Student: What is the target?

Tutor: It is a Bacteroidota protein containing an AraC/XylS-type helix-turn-helix domain, and the sequence may cover only part of it. The site is a group of helices and their connecting loops near the C-terminal end.

Student: Here is the target sequence: MNKHISDQLRYLTIGASDEDWGIVVTTIGYQFIPPKSQYPLSCHPENYNFKPQTGRILNEYQLVYITKGSGYFSSQSCKMQKINAGTMILLFPGEWHSYYPDKETGWDEYWVGFRGIHIDKRVEKRFFTKEEPLHKIGLSATIVGLYEDVLKFASQEKSGYQQMISSIVLHILGTVYYKKKNSSFTNTYVVDKINEARILMKEQIENPMSPEEIASQLGLGYSWFRRMFKEYTGVSPAQYQLQQKLLRAKELLTGSNLNISEIAYNLKFENAGQFSTFFKKKEGVTPSEFRERAH

And here is the starting design, an 83-residue minibinder: SDEVSEEVFEEIKSYLEKIGVDVSKHEESLRDKDAIEYQLMQKSGKLSKKLSDEELEELYDFFKEKLGKEFGEDLRDFYKASR

A model of the two together, with the target as the first chain:
């Protein structure tokens, strides 16, 4: 029973040297919103306050974690959806958004605001996207503990606290990303089948089965296998097989005395020329150049 | 995804059958550009010996037209390196 729930919020001062760190934390907080209460509560500065019907735009990222209750979220890139406890919302600078608790349930929310080039880079590389702002990561005592640690260090304001709490924000982001990749809704059967496929591909580099033959051997339709394999691994089965052949080539180039023609033969290329064309296309350098650079 | 249209799929299937490639065991993968690339790479030795230089140029041009300039040029580079 959270009998002593009180609003804990801080709007942090940021020094010039904090900016050089590459991530800064702008705000951290926790609020309990009772059922049938007005939202948002009026305790926020004007630039962070908003009305759900009009929404807002911020100049920073936020990670908003709903730990109890339910509510609604919408943004420029995401149509209105109902959200439940265990949802992490990622807000993006410059992106219009609105969210609020369900009047019948209320909700508990933790948030941390942050910005910096190191986050911008991860968004640029599409580790996180505006089109997927909602992450159903479940209830996690570990993540709540991370938010509470940010609150603790921010309240103490000891030298270097910005670097400490910005590192905790990265930990939260990493946890969100990791849980997304390892979703509890992934069928264990599916995960096992994809891993069986990867083992077959690794064992059969020199005499590979086609992607369709692999799917058939595993009792799977090719189209379903392709989609699941790509979702789980990030690349198509065919591309994965080529990557495995490339990795074996690199192992032979750096870990053996085989000449280029012998490596090409071992990997079932017609000759050194064909192997070199493949290798250069994938690595940007010839096999000989790769070997020379590795010593 | 790099899936091909139904029209392109049928054209690729028909073309491969015309040049003597048995597609019965991998028909579904002919809808997948990456899988097509993989299969053509795997078959490069056999096709390079079976087809004339003129027929190989027709093959590169066909896939350039259906799957794009980069695909066809990469295919040509890979096959010609087998000489």
């Amino acid at each position: 029973m959270n009998k002593h729930i009180s609003d804990q919020l801080r709007y942090l001062t940021i020094g010039a040297s904090d900016e050089d760190w590459g991530i800064v934390v702008t705000t951290i907080g926790y609020q309990f919103i009772p059922p049938k209460s007005q939202y948002p509560l009026s305790c926020h500065p004007e630039n962070y306050n908003f009305k759900p019907q009009t929404g807002r735009i911020l100049n920073e990222y936020q990670l908003v974690y709903i730990t109890k209750g339910s509510g609604y979220f919408s943004s420029q890139s995401c149509k209105m959806q109902k959200i439940n406890a265990g949802t992490m919302i990622l807000l993006f600078p410059g992106e219009w958004h609105s969210y609020y608790p369900d009047k019948e349930t209320g909700w508990d929310e933790y948030w941390v605001g942050f910005r910096g080039i190191h986050i911008d880079k991860r968004v640029e590389k599409r580790f996180f996207t505006k089109e997927e702002p909602l992450h159903k990561i479940g209830l996690s005592a570990t993540i709540v503990g991370l938010y509470e640690d940010v609150l603790k260090f921010a309240s103490q304001e000891k030298s270097g606290y910005q670097q400490m709490i910005s590192s905790i924000v990265l930990h939260i982001l990493g946890t969100v990303y990791y849980k997304k990749k390892n979703s509890s809704f992934t069928n264990t059967y599916v995960v096992d089948k994809i891993n069986e496929a990867r083992i077959l591909m690794k064992e059969q580099i020199e005499n590979p089965m086609s992607p369709e033959e692999i799917a058939s051997q595993l009792g799977l339709g090719y189209s379903w296998f392709r989609r699941m394999f790509k979702e789980y691994t990030g690349v198509s089965p065919a591309q994965y097989q080529l990557q495995q052949k490339l990795l074996r080539a690199k192992e032979l180039l750096t870990g053996s005395n085989l000449n280029i023609s012998e490596i090409a033969y071992n990997l079932k290329f017609e000759n050194a020329g064909q192997f070199s064309t493949f290798f250069k296309k994938k690595e940007g350098v010839t096999p000989s150049e790769f070997r020379e650079r590795a010593h | 995804s790099d899936e091909v249209s139904e029209e392109v799929f049928e054209e690729i299937k028909s073309y491969l059958e015309k040049i003597g490639v048995d597609v019965s065991k991998h028909e579904e993968s002919l809808r997948d550009k990456d899988a097509i690339e993989y299969q053509l790479m795997q078959k490069s030795g056999k096709l390079s010996k079976k087809l004339s230089d003129e027929e190989l140029e027709e093959l590169y041009d066909f896939f350039k037209e259906k799957l794009g300039k980069e695909f066809g040029e990469d295919l040509r580079d890979f096959y010609k390196a087998s000489r």

How do we know what an edit does?

Tutor: Every structure and outcome here is computed rather than measured, with effects judged by comparing predicted interfaces. Each round edits the current lead, the best design so far.

Student: Round 1 is Ala35→Leu, in the binder's second helix, where alanine just grazes the target's Tyr222 and Ala238. Is it a predicted improvement?

Tutor: No, it is a large step backward, with no reliable pose. There may be too little room here for leucine's branched side chain.

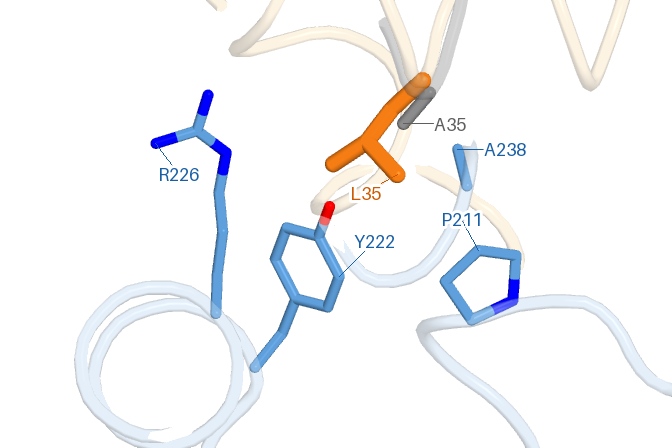
Ala35→Leu, overlaid on the earlier pose near Pro211, Tyr222, Arg226 and Ala238, with the old side chain gray, the new one orange and target residues blue. Dashes in these pictures mark polar contacts in a single prediction; some don't hold up in repeat predictions, and the text doesn't count them.

Student: Round 2 is Met41→Asn, in the same helix. The methionine rests against the target's Leu242 and Phe278. Does this compromise predicted binding?

Tutor: Yes, severely, and the binder's placement becomes uncertain. Asparagine is shorter and polar, so it probably cannot cover those greasy side chains as methionine does.

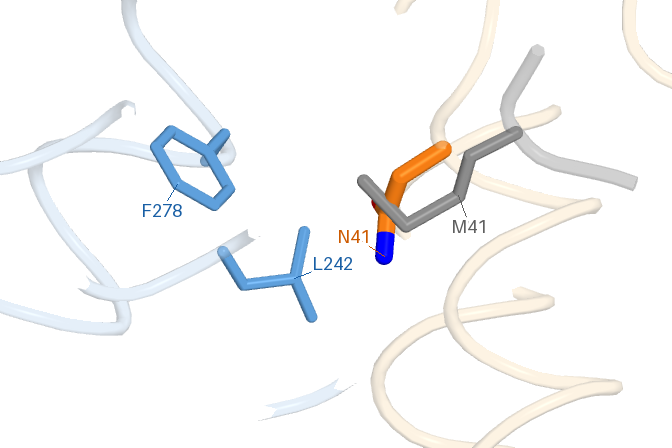
Met41→Asn beside the target's Leu242 and Phe278.

Student: Round 3 combines Ser29→Val, Ala35→Asp and Phe78→Leu. Ser29, in a loop, hydrogen-bonds to the target's Glu212 and touches Tyr222. Ala35 lies near Tyr222 and Ala238, while Phe78, in the fourth helix, meets the target's Phe269, Gln274 and Phe278. Is predicted binding tighter, looser or the same?

Tutor: Far looser, with no trustworthy pose. Losing a hydroxyl, putting a charge in a possibly cramped spot and removing an aromatic ring could each hurt, but we cannot separate them.

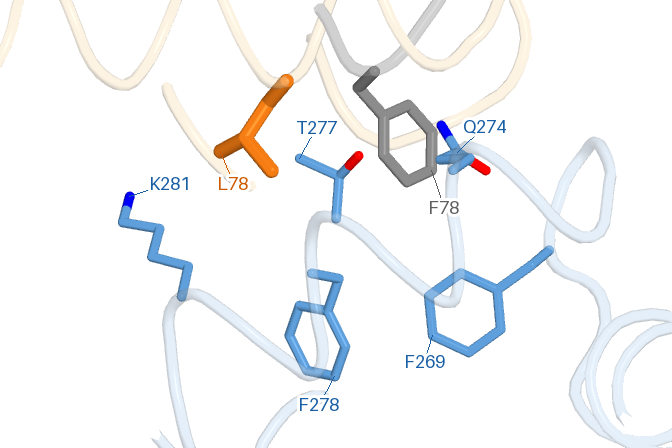
Phe78→Leu among the target's Phe269, Gln274, Thr277, Phe278 and Lys281.

Student: Round 4 is Glu28→Met. This loop residue lies against the target's Tyr222 and makes a backbone hydrogen bond with Glu212. Is the variant expected to beat the current lead?

Tutor: No, it falls far behind and has no dependable pose. Methionine could in principle keep both contacts, so they don't explain the loss.

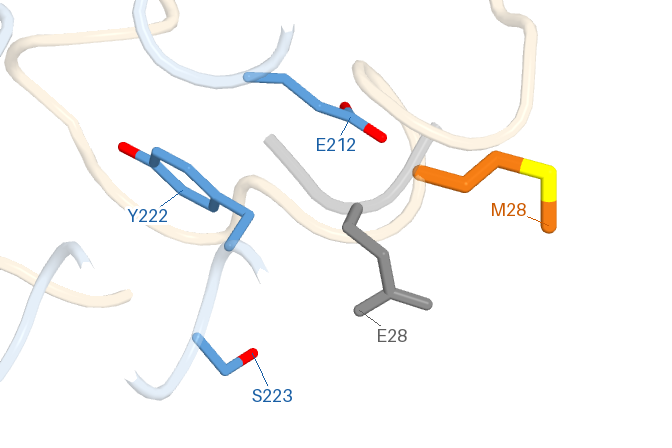
Glu28→Met near the target's Glu212, Tyr222 and Ser223.

Student: Round 5 brings Asp2→Asn, Glu28→Arg and Tyr38→Glu. Asp2 brushes the target's Arg226, and Glu28 meets Glu212 and Tyr222. Tyr38, in the second helix, nestles among the target's Pro208, Pro211, Ala238, Gln241 and Leu242. Does modelled binding suffer?

Tutor: Yes, badly, and no convincing complex emerges. A carboxylate seems ill suited to the largely nonpolar surface under Tyr38, though the other edits may contribute.

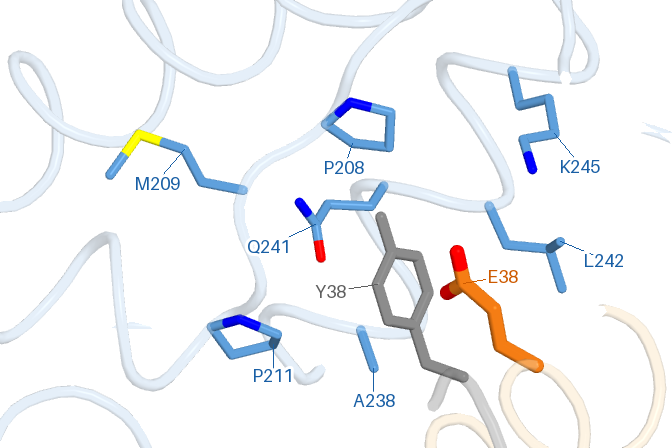
Tyr38→Glu with the target's Pro208, Pro211, Ala238, Gln241, Leu242 and Lys245.

Student: Round 6 is Tyr38→His alone, at that same proline-lined patch. What is the verdict?

Tutor: Much looser in the prediction, again without a settled pose. Histidine is aromatic but smaller and more polar, which suggests the patch needs a broad hydrophobic face.

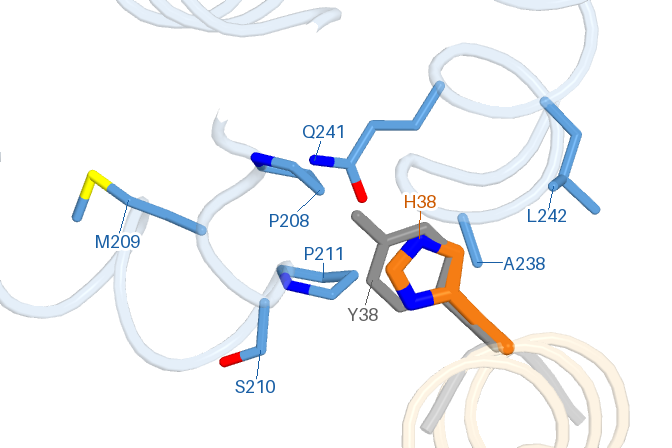
Tyr38→His near the target's Pro208, Pro211, Ala238, Gln241 and Leu242.

Student: Round 7 has Asp32→Asn, Glu70→Arg and Arg83→Tyr. Asp32, in a loop, hydrogen-bonds to the target's Tyr222 and forms a salt bridge with Arg226. Glu70, in the fourth helix, has no lasting contact, and the terminal Arg83 skims the target's Asn271. Do these improve predicted binding?

Tutor: No, they set it far back and leave the pose unresolved. Asparagine keeps aspartate's shape but lacks the charge for the salt bridge. That is a plausible cause, though it isn't isolated here.

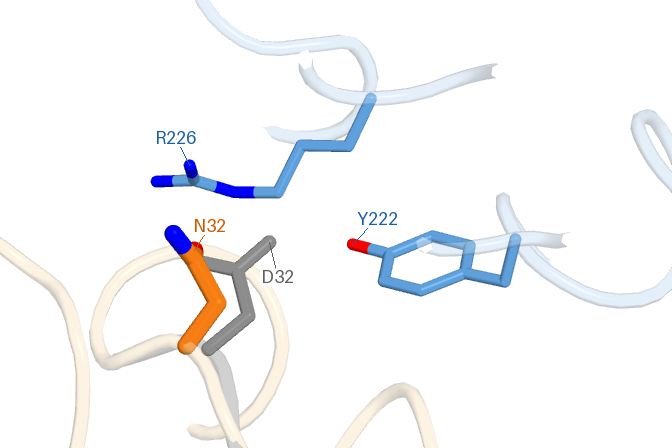
Asp32→Asn, overlaid on the earlier pose beside the target's Tyr222 and Arg226.

Student: Round 8 is Glu55→Lys, in the third helix, where glutamate has no regular contact with the target. Does reversing its charge weaken predicted binding?

Tutor: No, it improves it, and this becomes the current lead. Lys55 also stays clear of the target. Elsewhere, the binder's Ser29 now packs against Glu212, and its Tyr38 gains a hydrogen bond to Gln241. The effect is presumably indirect, perhaps through the acidic binder's charge balance, but the contacts don't reveal how.

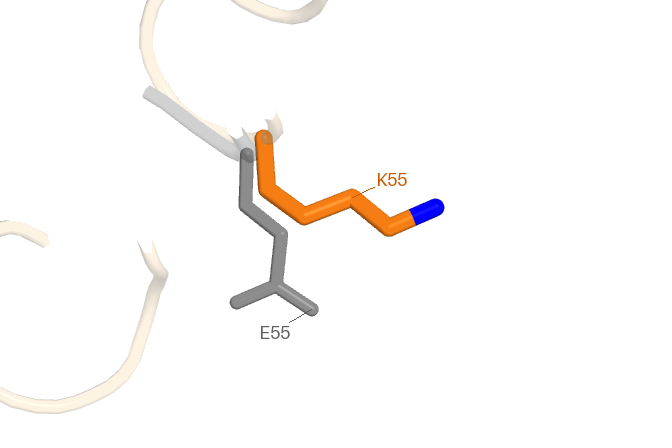
Glu55→Lys, with no target residue close enough to be drawn.

Student: Round 9 combines Glu27→Arg, Tyr38→Val and Ser82→Glu. Glu27, in the loop, only grazes the target's Glu212, while Tyr38 occupies its patch and bonds to Gln241. Ser82, near the binder's end, touches the target's Glu270 and Gln274 and makes a backbone hydrogen bond with Asn271. Tighter, looser or unchanged?

Tutor: Predicted to be far looser, with no credible pose. Valine probably leaves much of the patch bare, and Glu82 could repel Glu270. No single edit can take the blame.

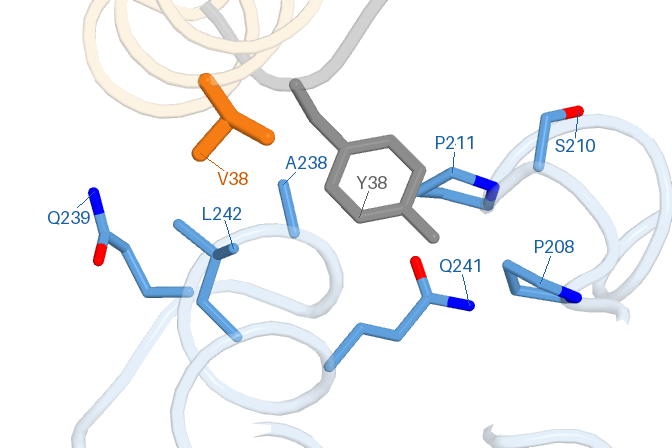
Tyr38→Val facing the target's Pro208, Pro211, Ala238, Gln241 and Leu242.

Student: Round 10 makes Lys25→Arg, Glu27→Lys and Asp32→Trp, all in loop positions. Lys25 and Glu27 lightly touch the target's Glu212, and Asp32 engages Tyr222 and Arg226. Is this a predicted gain over the current lead?

Tutor: No, it is a large loss, and the binder has no clear placement. Tryptophan adds bulk and cannot form the salt bridge. Both variants lacking Asp32 fare poorly, although each carries other edits.

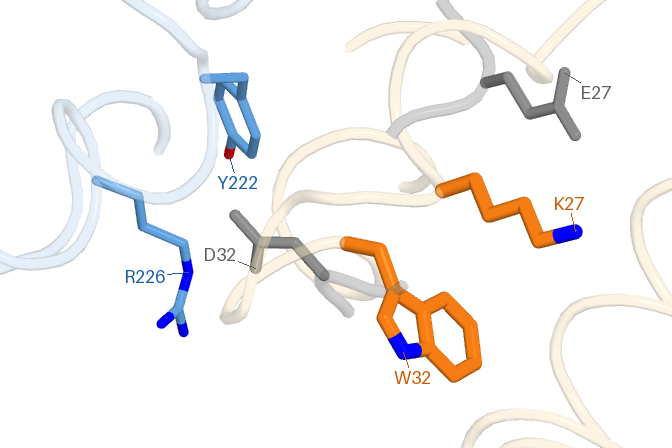
Asp32→Trp and Glu27→Lys, overlaid on the earlier pose with the target's Tyr222 and Arg226.

Student: Round 11 is Tyr38→Trp. In the current lead, the tyrosine contacts the target's Pro211, Ala238, Gln241 and Leu242, with its hydrogen bond to Gln241. Is binding expected to suffer?

Tutor: No, it is predicted to improve, so Trp38 joins Lys55 in the current lead. Tryptophan keeps those packing partners and also reaches the target's Pro208, Met209 and Ser210. The wider coverage apparently outweighs losing the Gln241 hydrogen bond, consistent with the poor showing of smaller residues here. Meanwhile, the binder's Glu28 loses a hydrogen bond to Tyr222's backbone, but also a close approach to the like-charged Glu212.

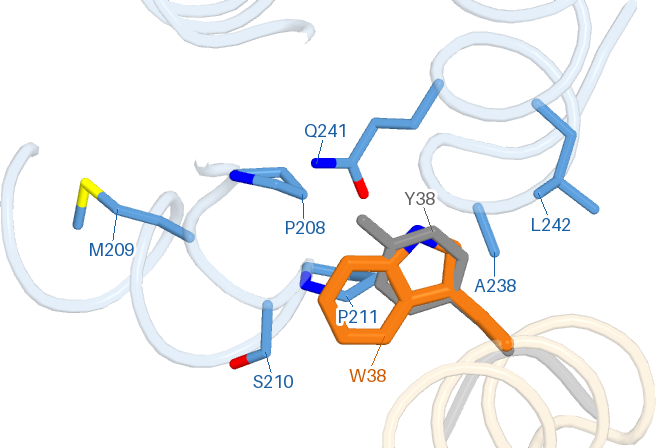
Tyr38→Trp against the target's Pro208, Met209, Ser210, Pro211, Ala238, Gln241 and Leu242.

Student: Round 12 has Gln39→Phe, Asp74→Glu and Ser82→Ala. Gln39, in the second helix, brushes the target's Ser210. Asp74, in the fourth, forms a salt bridge with the target's Lys281, and Ser82 meets Glu270 and Asn271. Which way does the prediction go?

Tutor: Tighter, and all three edits carry forward. Phe39 makes no persistent contact, Glu74 touches Lys281 without the salt bridge, and Ala82 keeps serine's contacts. New salt bridges link the binder's Glu37 to the target's Lys282 and the binder's Lys49 to Glu270, while the binder's His26 loses a contact. A small repositioning may explain the gain, but no edit earns individual credit.

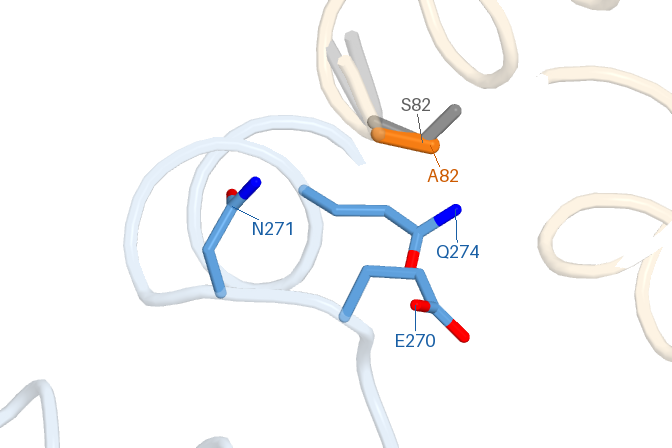
Ser82→Ala beside the target's Glu270, Asn271 and Gln274.

Student: Round 13 is Ser44→Thr, in the second helix, where serine hydrogen-bonds to the target's Gln274. Is it an improvement in the model?

Tutor: No, it is a step backward. Thr44 only skims Glu270 and Gln274, and both the hydrogen bond and Lys49's salt bridge disappear. The binder's Gly45 gains a backbone hydrogen bond with Glu270, and Ala82 touches Gln274, evidently without making up the loss. The extra methyl group may push the hydroxyl out of position.

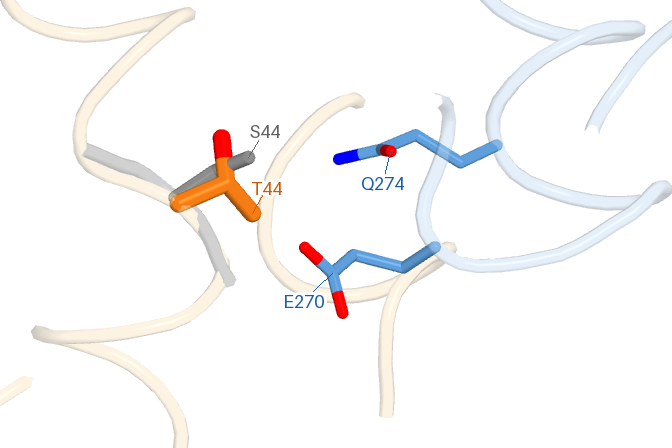
Ser44→Thr near the target's Glu270 and Gln274.

Student: Round 14 is Glu74→Asp, restoring the original residue where glutamate leans on the target's Lys281. Does that compromise predicted binding?

Tutor: No, it roughly matches the current lead, so Glu74 stays. Aspartate keeps the contact and regains the salt bridge, with no clear benefit. Either acid seems to serve, which suggests the round 12 gain comes from Phe39, Ala82 or both.

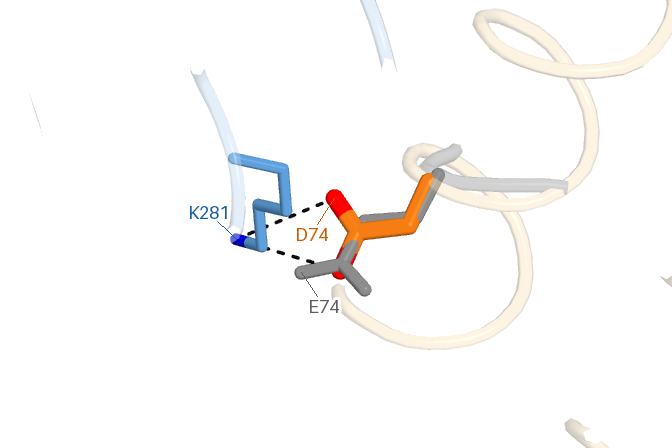
Glu74→Asp next to the target's Lys281.

Student: Round 15 combines Glu28→Phe, Gly45→Leu and Glu74→Met. Glu28 lies against the target's Glu212 and Tyr222, with its backbone hydrogen bond to Glu212. Gly45, in the second helix, scarcely reaches Glu270, and Glu74 touches Lys281. What is your verdict?

Tutor: Much looser, by prediction. Phe28 and Met74 keep the old contacts, and Leu45 now presses on Glu270, so the contacts alone don't explain it. Nonpolar side chains may be poor partners for these charged target residues, but their effects aren't separated.

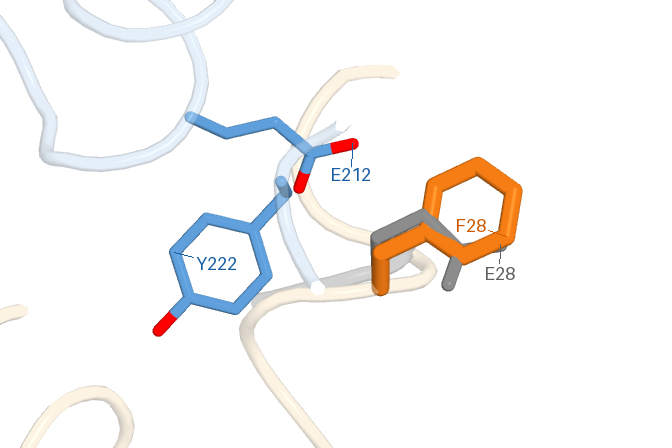
Glu28→Phe beside the target's Glu212 and Tyr222.

Student: Which design comes out best overall?

Tutor: The round 12 design, carrying Tyr38→Trp, Gln39→Phe, Glu55→Lys, Asp74→Glu and Ser82→Ala. It is predicted to bind far better than the start, with a confidently modelled interface.

Its sequence is: SDEVSEEVFEEIKSYLEKIGVDVSKHEESLRDKDAIEWFLMQKSGKLSKKLSDEKLEELYDFFKEKLGKEFGEELRDFYKAAR

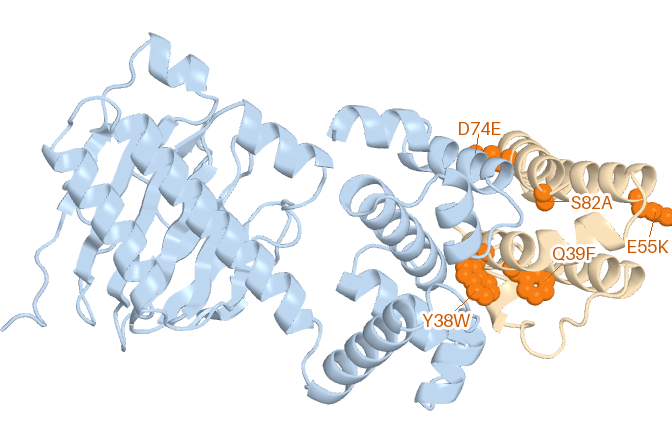
The whole final complex, with the target pale blue, the binder pale orange and side chains that differ from the start as orange spheres.

Student: So what does this target want from a binder?

Tutor: The predictions favor a hydrophobic center. Binder position 38 wants a large aromatic, with tryptophan the best of those tried, spanning the target's Pro208 to Pro211 and reaching Ala238, Gln241 and Leu242. Met41 supplies nonpolar cover for Leu242 and Phe278. Phe78 meets Phe269 and Phe278, though it is never changed alone.

Around that center, they favor matched polar groups. The binder's Ser29 bonds to Glu212, Asp32 to Tyr222 and Arg226, Asp34 to Ser236 and Gln239, and Ser44 to Gln274. Further salt bridges join the binder's Asp2 to Arg226 and Lys230, Glu37 to Lys282, and Lys49 to Glu270, although these bridges aren't tested individually. Either acid suits position 74, and lysine is favored over glutamate at the distant position 55.

The predictions argue against smaller or more polar residues at 38 and 41, extra bulk at 35 or 44, and methionine in place of Glu28. More tentatively, since the evidence comes from combined edits, they favor keeping Asp32's negative charge and avoiding new greasy side chains along the site's charged rim.